# Study Questions: A Minibinder Against a DUF159 Family Protein

The target is a DUF159 family protein from *Brevundimonas* sp., and the sequence shown may be only one domain of it.

Target sequence: MLRNGGDALRGWADARCLIPADGFYEFTDAEPGQKRKTKWRFTMTGKDWFWIAGIVKDGAWAMLTTEPGSDIAPYHDRQIVVLDQARGVGWLDLRRPQRELLVSSPAGRFNVEKAFP

Starting binder sequence: QKYSYIFVIVAAFDPENGKGMSLEEVQELFKSSGFDITNPEYSEIYQKILELLEEMLKGKSDPEIIDKKLDKAIKEFIKVIKKAQ

Modelled complex:
Amino acid sequence: MLRNGGDALRGWADARCLIPADGFYEFTDAEPGQKRKTKWRFTMTGKDWFWIAGIVKDGAWAMLTTEPGSDIAPYHDRQIVVLDQARGVGWLDLRRPQRELLVSSPAGRFNVEKAFP
Amino acid sequence: QKYSYIFVIVAAFDPENGKGMSLEEVQELFKSSGFDITNPEYSEIYQKILELLEEMLKGKSDPEIIDKKLDKAIKEFIKVIKKAQ
Repeated sequence: MLRNGGDALRGWADARCLIPADGFYEFTDAEPGQKRKTKWRFTMTGKDWFWIAGIVKDGAWAMLTTEPGSDIAPYHDRQIVVLDQARGVGWLDLRRPQRELLVSSPAGRFNVEKAFP
Repeated sequence: QKYSYIFVIVAAFDPENGKGMSLEEVQELFKSSGFDITNPEYSEIYQKILELLEEMLKGKSDPEIIDKKLDKAIKEFIKVIKKAQ
């Protein structure tokens, strides 16, 4: 579990990165009669894409996670850190405290639809 | 695969030192994933995105104009990446 350290993030990551995405999936237990897990696709309400906050450490990259917001919580116990298109650039500015950026999403930020079955 | 449309842009900037990651550093980062950011199908648009992000961080341009350019560039990048899949 990654810690959200605010200003301390400068000290434990080699670099910050942004990942543009147009959606993500979460999985829940298979429905009766199905062998495969139920697949849910999340998209940001009213936007074609969004930023995911990430870090670079020891030659690898990883997405940051946080406590799930109410849109995600029924599906998974962690959530990727999603940033608005306009505000996400602030994640790359090492002069800014990061704590306010590394929070769960407010209710209604995501639409969800079943992708399988 | 938990994510269907995720493509990584690494633009780490340290304004105190005036540096971000070079294209070569980014390419090395993605080597283990098989992703080649220098692929000519999308390398130009990737570089444009990096330039826009740097300009936004320096604060020298009208935010409304630069935001629109970034949105266009990101949408094109996603489209090109999906076609390369």

Every structure and every effect described here comes from computer models; none has been checked in the laboratory.

## Y5K with A11Q

The starting design is the first current lead. In its first loop, Y5 rests against the target's D22 and R41, while A11 sits lightly near the target's R16, C17 and L92. What happens when Y5 becomes lysine and A11 becomes glutamine?

Predicted affinity stays about the same, so the current lead is kept. K5 finds no lasting contact, Q11 sits as lightly as the alanine did, and the binder's S4 loses its hydrogen bond to the target's Y25. The contacts don't explain why these losses cost so little.

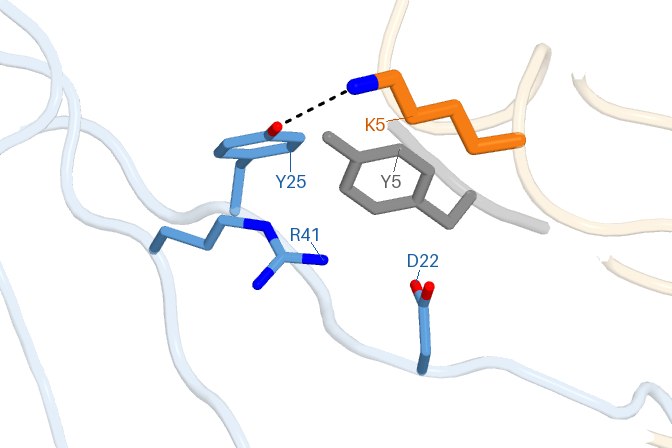
Close-up of Y5K, with the old side chain in gray, the new one in orange and the target's D22, Y25 and R41 in blue. In every panel, a dashed line is a polar contact in that particular model; some don't hold up in repeat predictions, and the text doesn't count them.

## I78V

I78, on the binder's third helix, lies against the target's W49. Does valine, a slightly smaller hydrophobic residue, serve as well?

This variant is expected to be a weaker binder, and I78 stays. V78 loses W49 and only grazes the target's D22. Farther away, S4 loses its hydrogen bond to Y25 and I6 its contact with M63. The likely reason is size: valine is probably too short to cover the tryptophan.

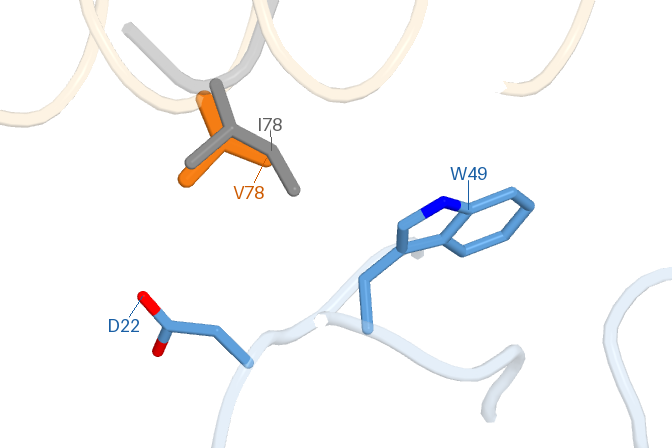
Close-up of I78V beside the target's D22 and W49.

## A11F

A11 makes only light contact with the target's R16, C17 and L92. What would a large aromatic side chain do in its place?

By the model, this variant is more likely to bind, so A11F is carried forward in a new current lead. F11 lies on the target's P20, and its backbone pairs with that of L18. The whole pose moves: V10 gains I19 and W61, and I6 gains F24, while K2 gives up its bonds with Y25, E26 and H76. The gain probably reflects the larger hydrophobic surface that phenylalanine offers.

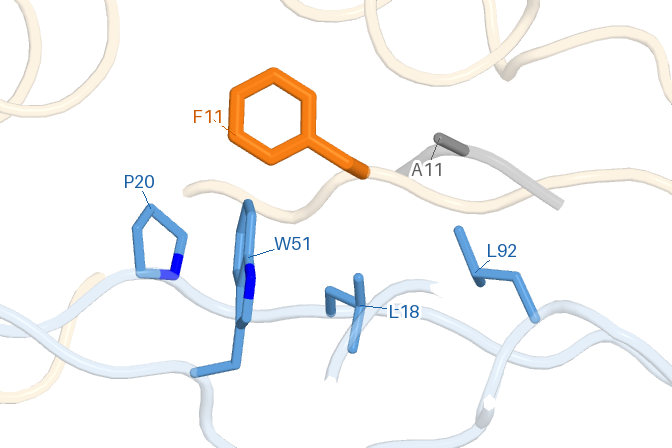
Close-up of A11F with the target's L18, P20, W51 and L92.

## F13Y, M21P and I74L

In the current lead, F13 pairs through its backbone with the target's R16 and lies on L92. M21 touches the target's W12, and I74, on the third helix, covers P20, W49 and W51. Can all three change at once, to tyrosine, proline and leucine?

The combination is expected to hurt, and none of it is kept. P21 and L74 hold the same contacts as before, but Y13 loses the backbone pairing and most of its hold on L92. Elsewhere, V10 loses I19, E28 loses L9 and L29 loses A60. With three substitutions made together, the contacts can't assign the blame.

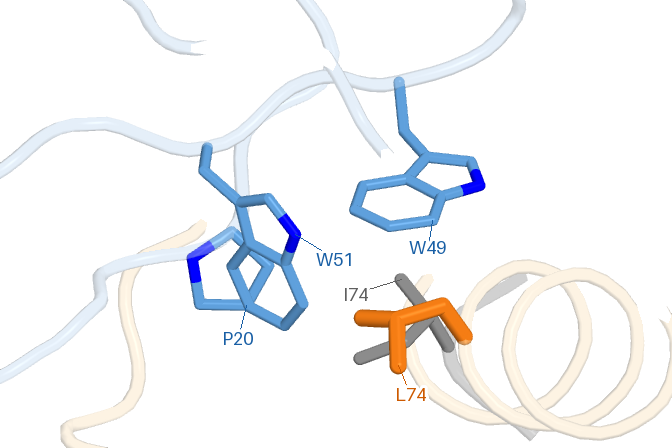
Close-up of I74L with the target's P20, W49 and W51.

## L29V, S32N and I78V

L29, on the first helix, covers the target's L9, G59, A60 and W61. S32 touches nothing steadily, and I78 now lies on P20, A21 and W49. What do valine, asparagine and valine do at these positions?

This variant is predicted to bind more weakly, so the current lead stands. V29 reaches only the target's G5 and L9, N32 still touches nothing, and V78 merely grazes D22. I6 also loses F24, and V10 loses both I19 and W61. The two smaller hydrophobic side chains probably cover too little of the target, though the variant doesn't separate them.

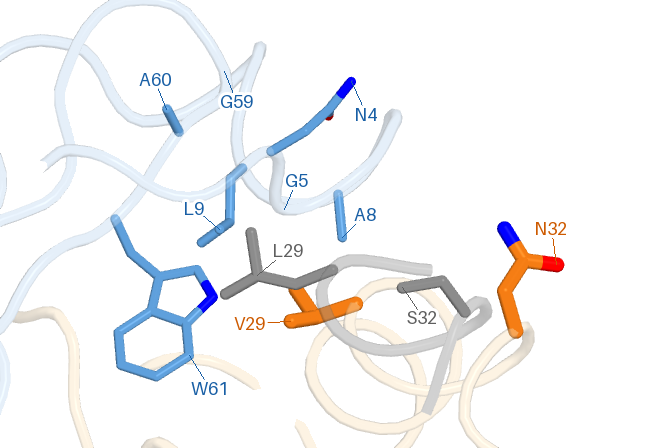
Close-up of L29V and S32N with the target's N4, G5, A8, L9, G59, A60 and W61.

## E28P, I78V and K82M

E28 lies along the target's A8 and L9, and I78 covers P20, A21 and W49. K82 forms a salt bridge with the target's D22, although it also sits near R41, which carries the same charge. How does the binder fare with proline, valine and methionine here?

Predicted affinity decreases, and all three substitutions are dropped. P28 comes only near G59, while V78 and M82 hold nothing steady. The pose shifts: F11 gains W51, but I6 loses F24, A12 loses C17 and D14 loses W12. Uncharged methionine cannot replace the salt bridge, which may be part of the cost.

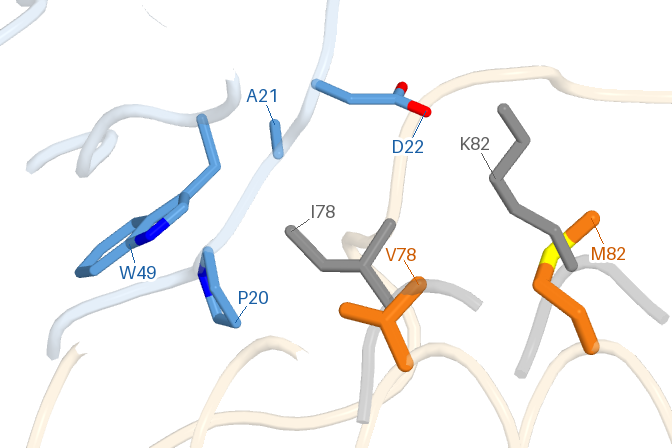
Close-up of I78V and K82M with the target's P20, A21, D22 and W49.

## F30Y with K82I

F30, on the first helix, rests on the target's W61, and K82 holds its salt bridge with D22. Would tyrosine and isoleucine do as well?

The model sees little difference, and the current lead is unchanged. Y30 stays on W61, probably because it keeps the aromatic ring. I82 only grazes D22, and I6 loses F24. Why giving up the salt bridge costs so little here is not clear from the contacts.

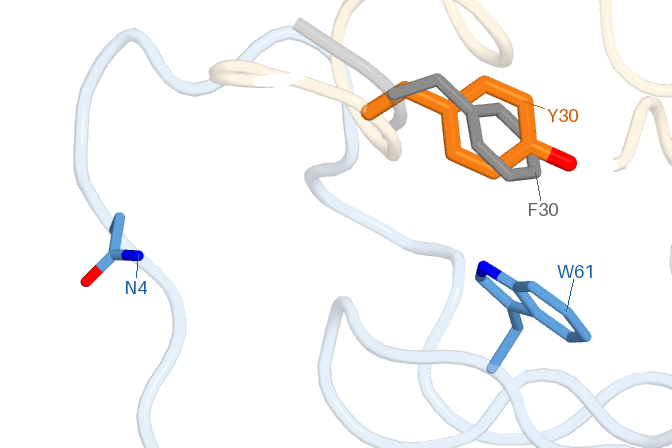
Close-up of F30Y with the target's N4 and W61.

## Y5N, L29K and L53M

Y5 now lies on the target's Y25 and R41, L29 covers L9, G59, A60 and W61, and L53, on the second helix, touches W51. What follows from asparagine, lysine and methionine?

By the model, this variant is less likely to bind, so nothing carries over. N5 adds a hydrogen bond to Y25 and M53 keeps W51, but K29 is left near G59 alone. The pose moves as well, giving K2 and Y3 new contacts while I6, A12 and D14 each lose one. A charged lysine probably suits the hydrophobic patch around L9, A60 and W61 poorly.

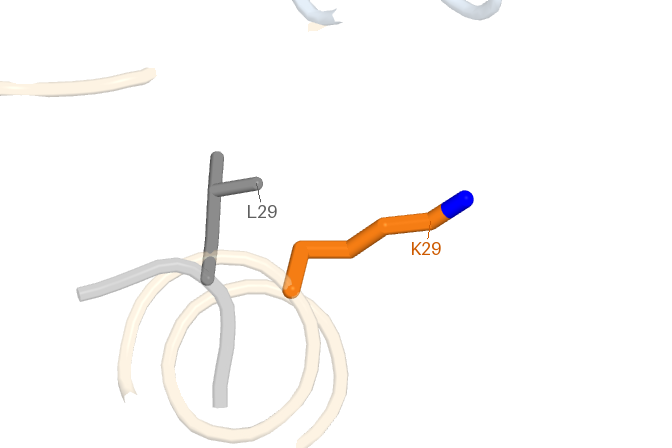
Close-up of L29K, with the old binder laid onto the new pose and no target residue close enough to be drawn.

## D67Q with I74V

On the third helix, D67 has no steady contact, while I74 covers the target's P20, W49 and W51. What if D67 becomes glutamine and I74 becomes valine?

This pair is expected to be a stronger binder, and both substitutions join A11F in the new current lead. Q67 now touches the target's A86. V74 keeps both tryptophans but releases P20, and L53 gains L92. Q67's added contact may help, but the two changes are not tested apart.

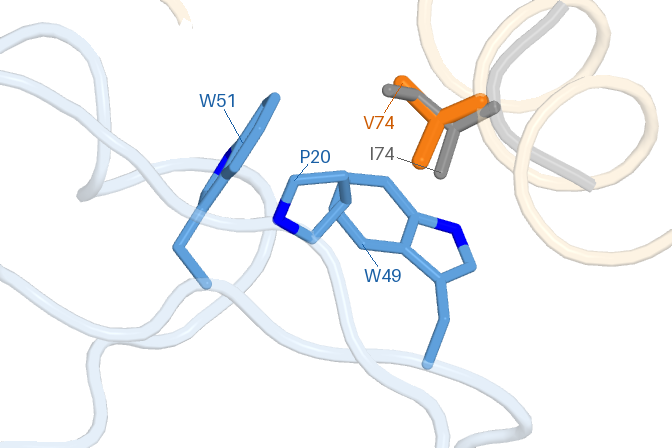
Close-up of I74V with the target's P20, W49 and W51.

## A12P

A12, in the first loop, fits against the target's W12 and C17. Can proline take its place?

The substitution is expected to hurt, so alanine remains. P12 leaves both residues and touches V56 instead, and E25 loses its hydrogen bond and its packing with W12. Proline may simply be too bulky for the place alanine fills.

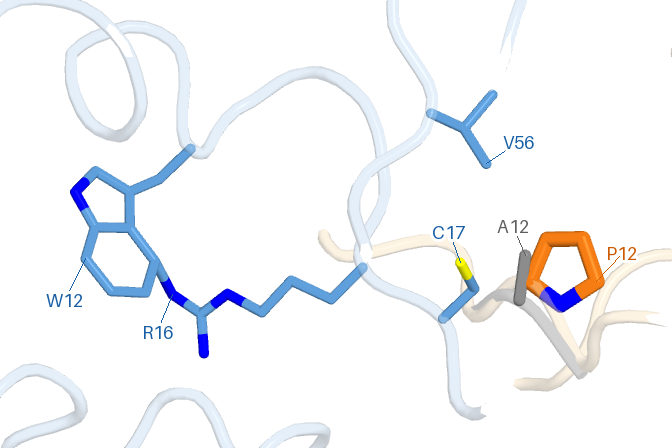
Close-up of A12P with the target's W12, R16, C17 and V56.

## E28Q with D71Y

E28 lies on the target's A8 and L9, and D71, on the third helix, sits lightly near W49 and Q85. What do glutamine and tyrosine bring?

The model expects a much weaker binder, and the current lead stays. Yet Q28 keeps L9, and Y71 gains a hydrogen bond to D48 along with packing on D48, W49 and Q85. Elsewhere V8 and V10 both lose I19, and A12 loses C17. These contacts don't account for so large a drop.

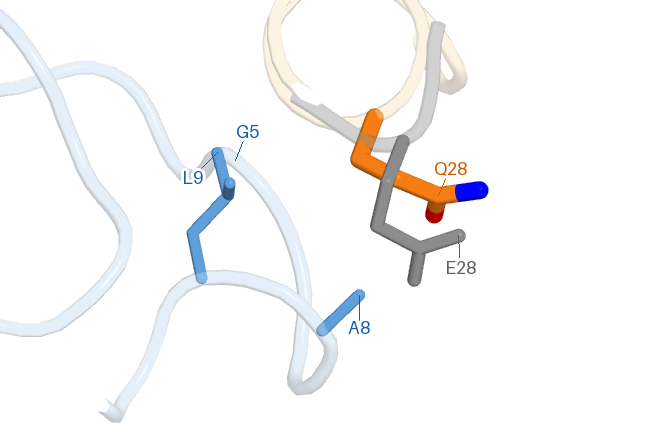
Close-up of E28Q with the target's G5, A8 and L9.

## Y5F, D14E and F30L

Y5 now touches the target's G23 and Y25, D14 lies on W12, and F30 rests on W61. How do phenylalanine, glutamate and leucine compare?

Predicted affinity decreases, and the three are set aside. F5 and L30 have no steady contact, and E14 only grazes L94. In the shifted pose F7 gains I19 and W61, while V8 trades those two for P20 and V10 loses C17. Losing the aromatic ring beside W61 is a plausible contributor, since F30Y keeps both ring and contact.

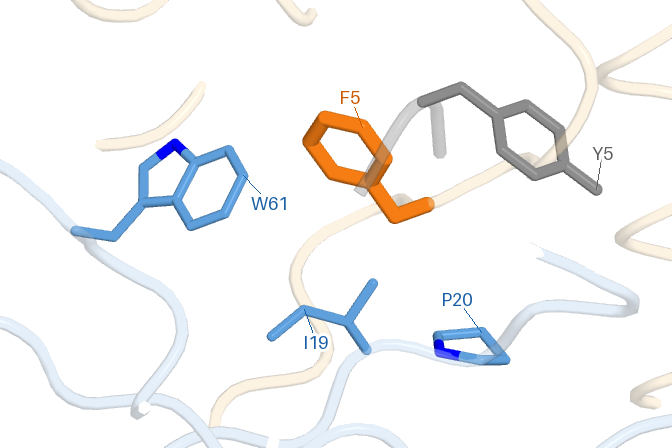
Close-up of Y5F, with the old binder laid onto the new pose and the target's I19, P20 and W61.

## G20Y

G20, in a binder loop, only grazes the target's W12. Is there room for a tyrosine to do more?

This variant is predicted to bind more weakly, and glycine is retained. Y20 grazes W12 and L92 without settling on either. F11 gains W51 and L53 gains V89, but V8 loses I19, V10 loses W61 and F13 loses L92. The large side chain may disturb its surroundings without earning a firm contact of its own.

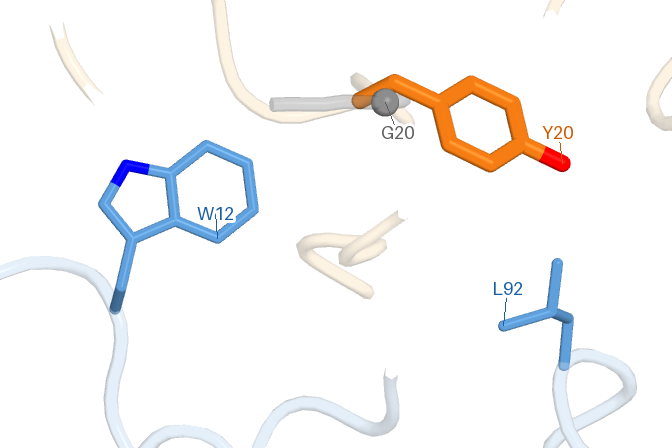
Close-up of G20Y with the target's W12 and L92.

## K2E with D71V

K2, near the start of the binder, sits lightly by the target's Y25 and F27, and D71 is lightly placed by W49 and Q85. What happens with glutamate and valine?

The pair is expected to be a weaker binder and is not adopted. E2 lies on F27. V71 lies on W49 and Q85, with a backbone hydrogen bond to W49, and Q67 bonds to the backbone of Q85. Against that, F13 loses its pairing with R16, P15 loses A15 and L53 loses W51. The reversed charge at position 2 may be unwelcome near the target's E26, which K2 pairs with in the starting design.

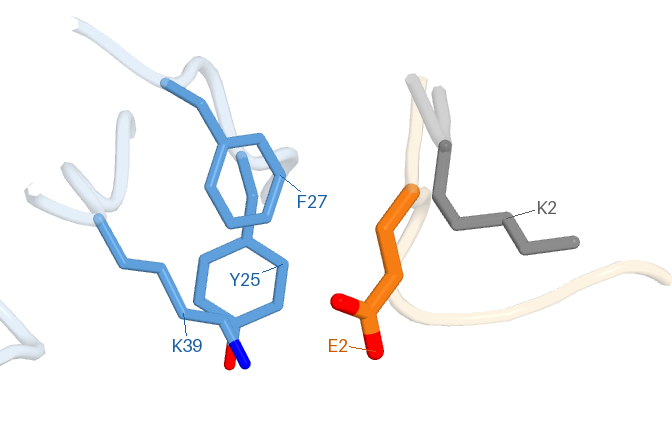
Close-up of K2E with the target's Y25, F27 and K39.

## Y5L with P15M

Y5 touches the target's G23 and Y25, and P15 lies on A15 and L94. Could leucine and methionine hold on better?

By the model, this variant is less likely to bind, so both original residues stay. L5 only grazes A21, D22 and G23. M15 does more than proline did, pairing by backbone with the target's D14 and lying on D14, A15, R16 and L94. The binder's own D14 loses W12, and I78 loses D22. With gains and losses mixed, the contacts don't settle the cause.

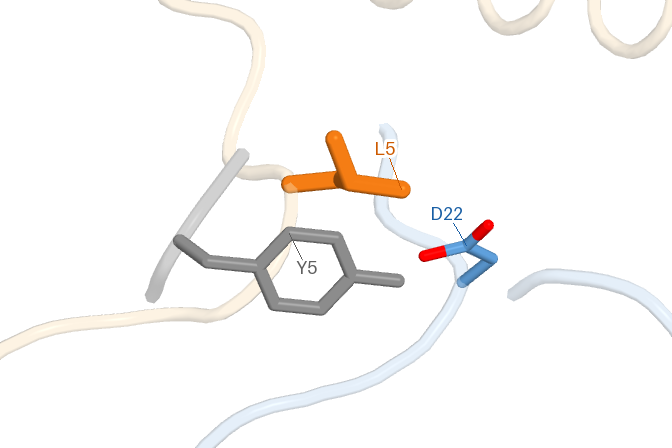
Close-up of Y5L, with the old binder laid onto the new pose and the target's D22.

## V74D

V74 rests on the target's W49 and W51. What if it becomes aspartate?

Predicted affinity falls sharply, and valine stays. The model no longer places the binder with any confidence, so there are no new contacts to read. A negative charge is probably a poor match for a hydrophobic spot facing two tryptophans.

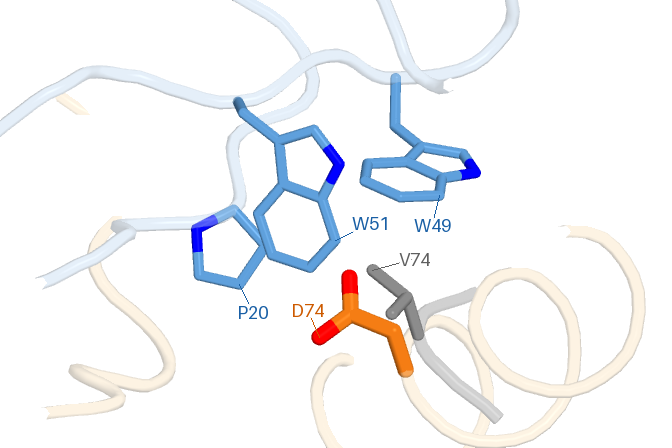
Close-up of V74D with the target's P20, W49 and W51.

## F77Y with K82E

F77, on the third helix, touches the target's P20, and K82 forms its salt bridge with D22. What do tyrosine and glutamate do there?

This variant is expected to be a weaker binder, and the current lead holds. Y77 keeps P20, but E82 now sits near D22 with the same negative charge. V8 also loses I19 and W61, and I78 loses P20. Repulsion between E82 and D22 is a likely part of the cost.

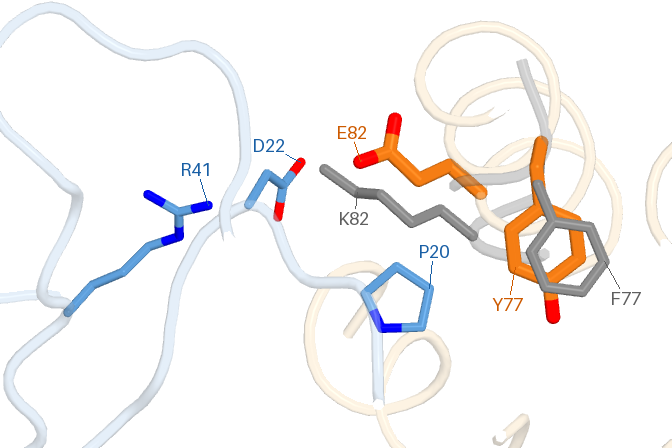
Close-up of K82E and F77Y with the target's P20, D22 and R41.

## Y3F, I9A and F13V

Y3 lies on the target's T65 and I80, I9 grazes L18, I19 and P20, and F13 pairs by backbone with R16 while covering L92. What do phenylalanine, alanine and valine do in their places?

The trio is predicted to bind more tightly, and all three substitutions enter the new current lead beside A11F, D67Q and I74V. F3 now covers F24, I52, M63 and I80, while A9 and V13 make only light contacts. K2 regains its backbone pairing with Y25 and its salt bridge with E26, and S4 bonds to D22, though V8 loses I19 and W61. Without tyrosine's polar hydroxyl, F3 probably suits this hydrophobic pocket better, but no variant tests it alone.

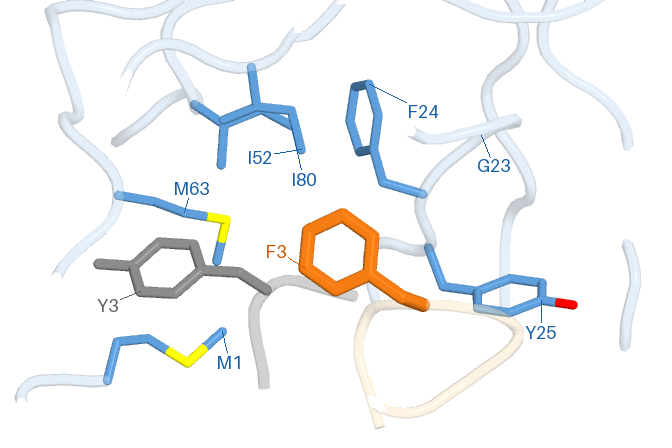
Close-up of Y3F, with the old binder laid onto the new pose and the target's M1, G23, F24, Y25, I52, M63 and I80.

## K31S

K31, on the first helix, has no steady contact with the target. Does replacing it with serine matter?

The model predicts essentially no change, and lysine is kept. S31 touches nothing steadily either, which probably explains the flat result. The only other difference is that D71 no longer sits close to the target's D48, which has the same charge.

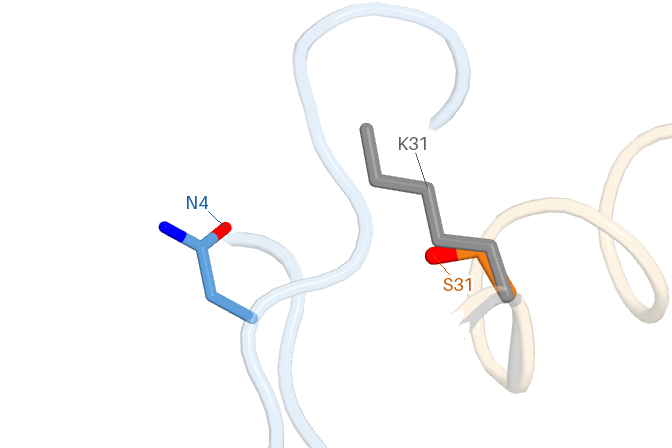
Close-up of K31S with the target's N4.

## The Overall Best

The best design carries Y3F, I9A, A11F, F13V, D67Q and I74V, and is predicted to bind far more strongly than the starting design.

Final binder sequence: QKFSYIFVAVFAVDPENGKGMSLEEVQELFKSSGFDITNPEYSEIYQKILELLEEMLKGKSDPEIIQKKLDKAVKEFIKVIKKAQ

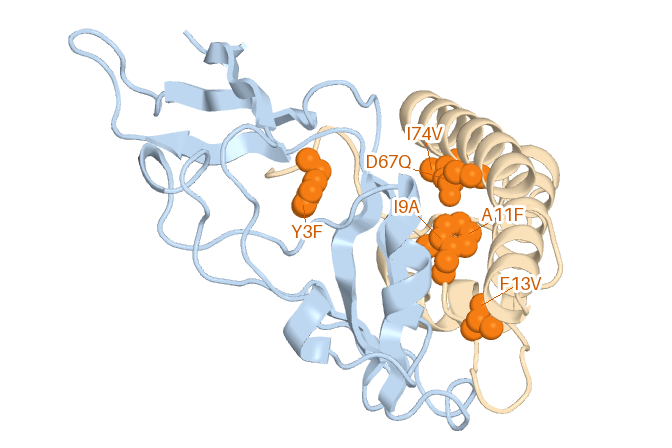
The whole final complex, with the target in pale blue, the binder in pale orange and the side chains that differ from the start as orange spheres.

## What This Target Wants From a Binder

The predictions favor a binder that covers the target's hydrophobic surface closely and places a few charges around it. In the first loop, they favor phenylalanine at position 11, against P20. Phenylalanine at position 3, among F24, I52, M63 and I80, also looks suitable, though it arrived with two other changes. A small alanine is preferred over proline at position 12, and glycine over tyrosine at position 20.

On the first helix, position 29 appears to want leucine, and position 30 an aromatic residue beside W61. Valine and lysine at 29, and leucine at 30, appear only in weaker combinations. On the third helix, position 78 favors isoleucine over valine, a substitution that hurts even alone. Position 74 needs a hydrophobic side chain facing W49 and W51: isoleucine and valine both serve, leucine is unresolved, and aspartate is strongly disfavored.

Among the charges, K2 meets E26, K75 meets D48 and K82 meets D22 in the final model. Glutamate at 2 or 82 appears only in weaker pairs, so negative charge there is best avoided. The bridge at 82 may not be essential, since isoleucine there, together with F30Y, costs little.

Some positions remain uncertain. Lysine at 5 is tolerated alongside A11Q, while asparagine, phenylalanine and leucine there occur only in weaker combinations. The changes at 28 and 71 also come only in weaker groups, even where new contacts form, a reminder that added contacts alone don't guarantee a better prediction.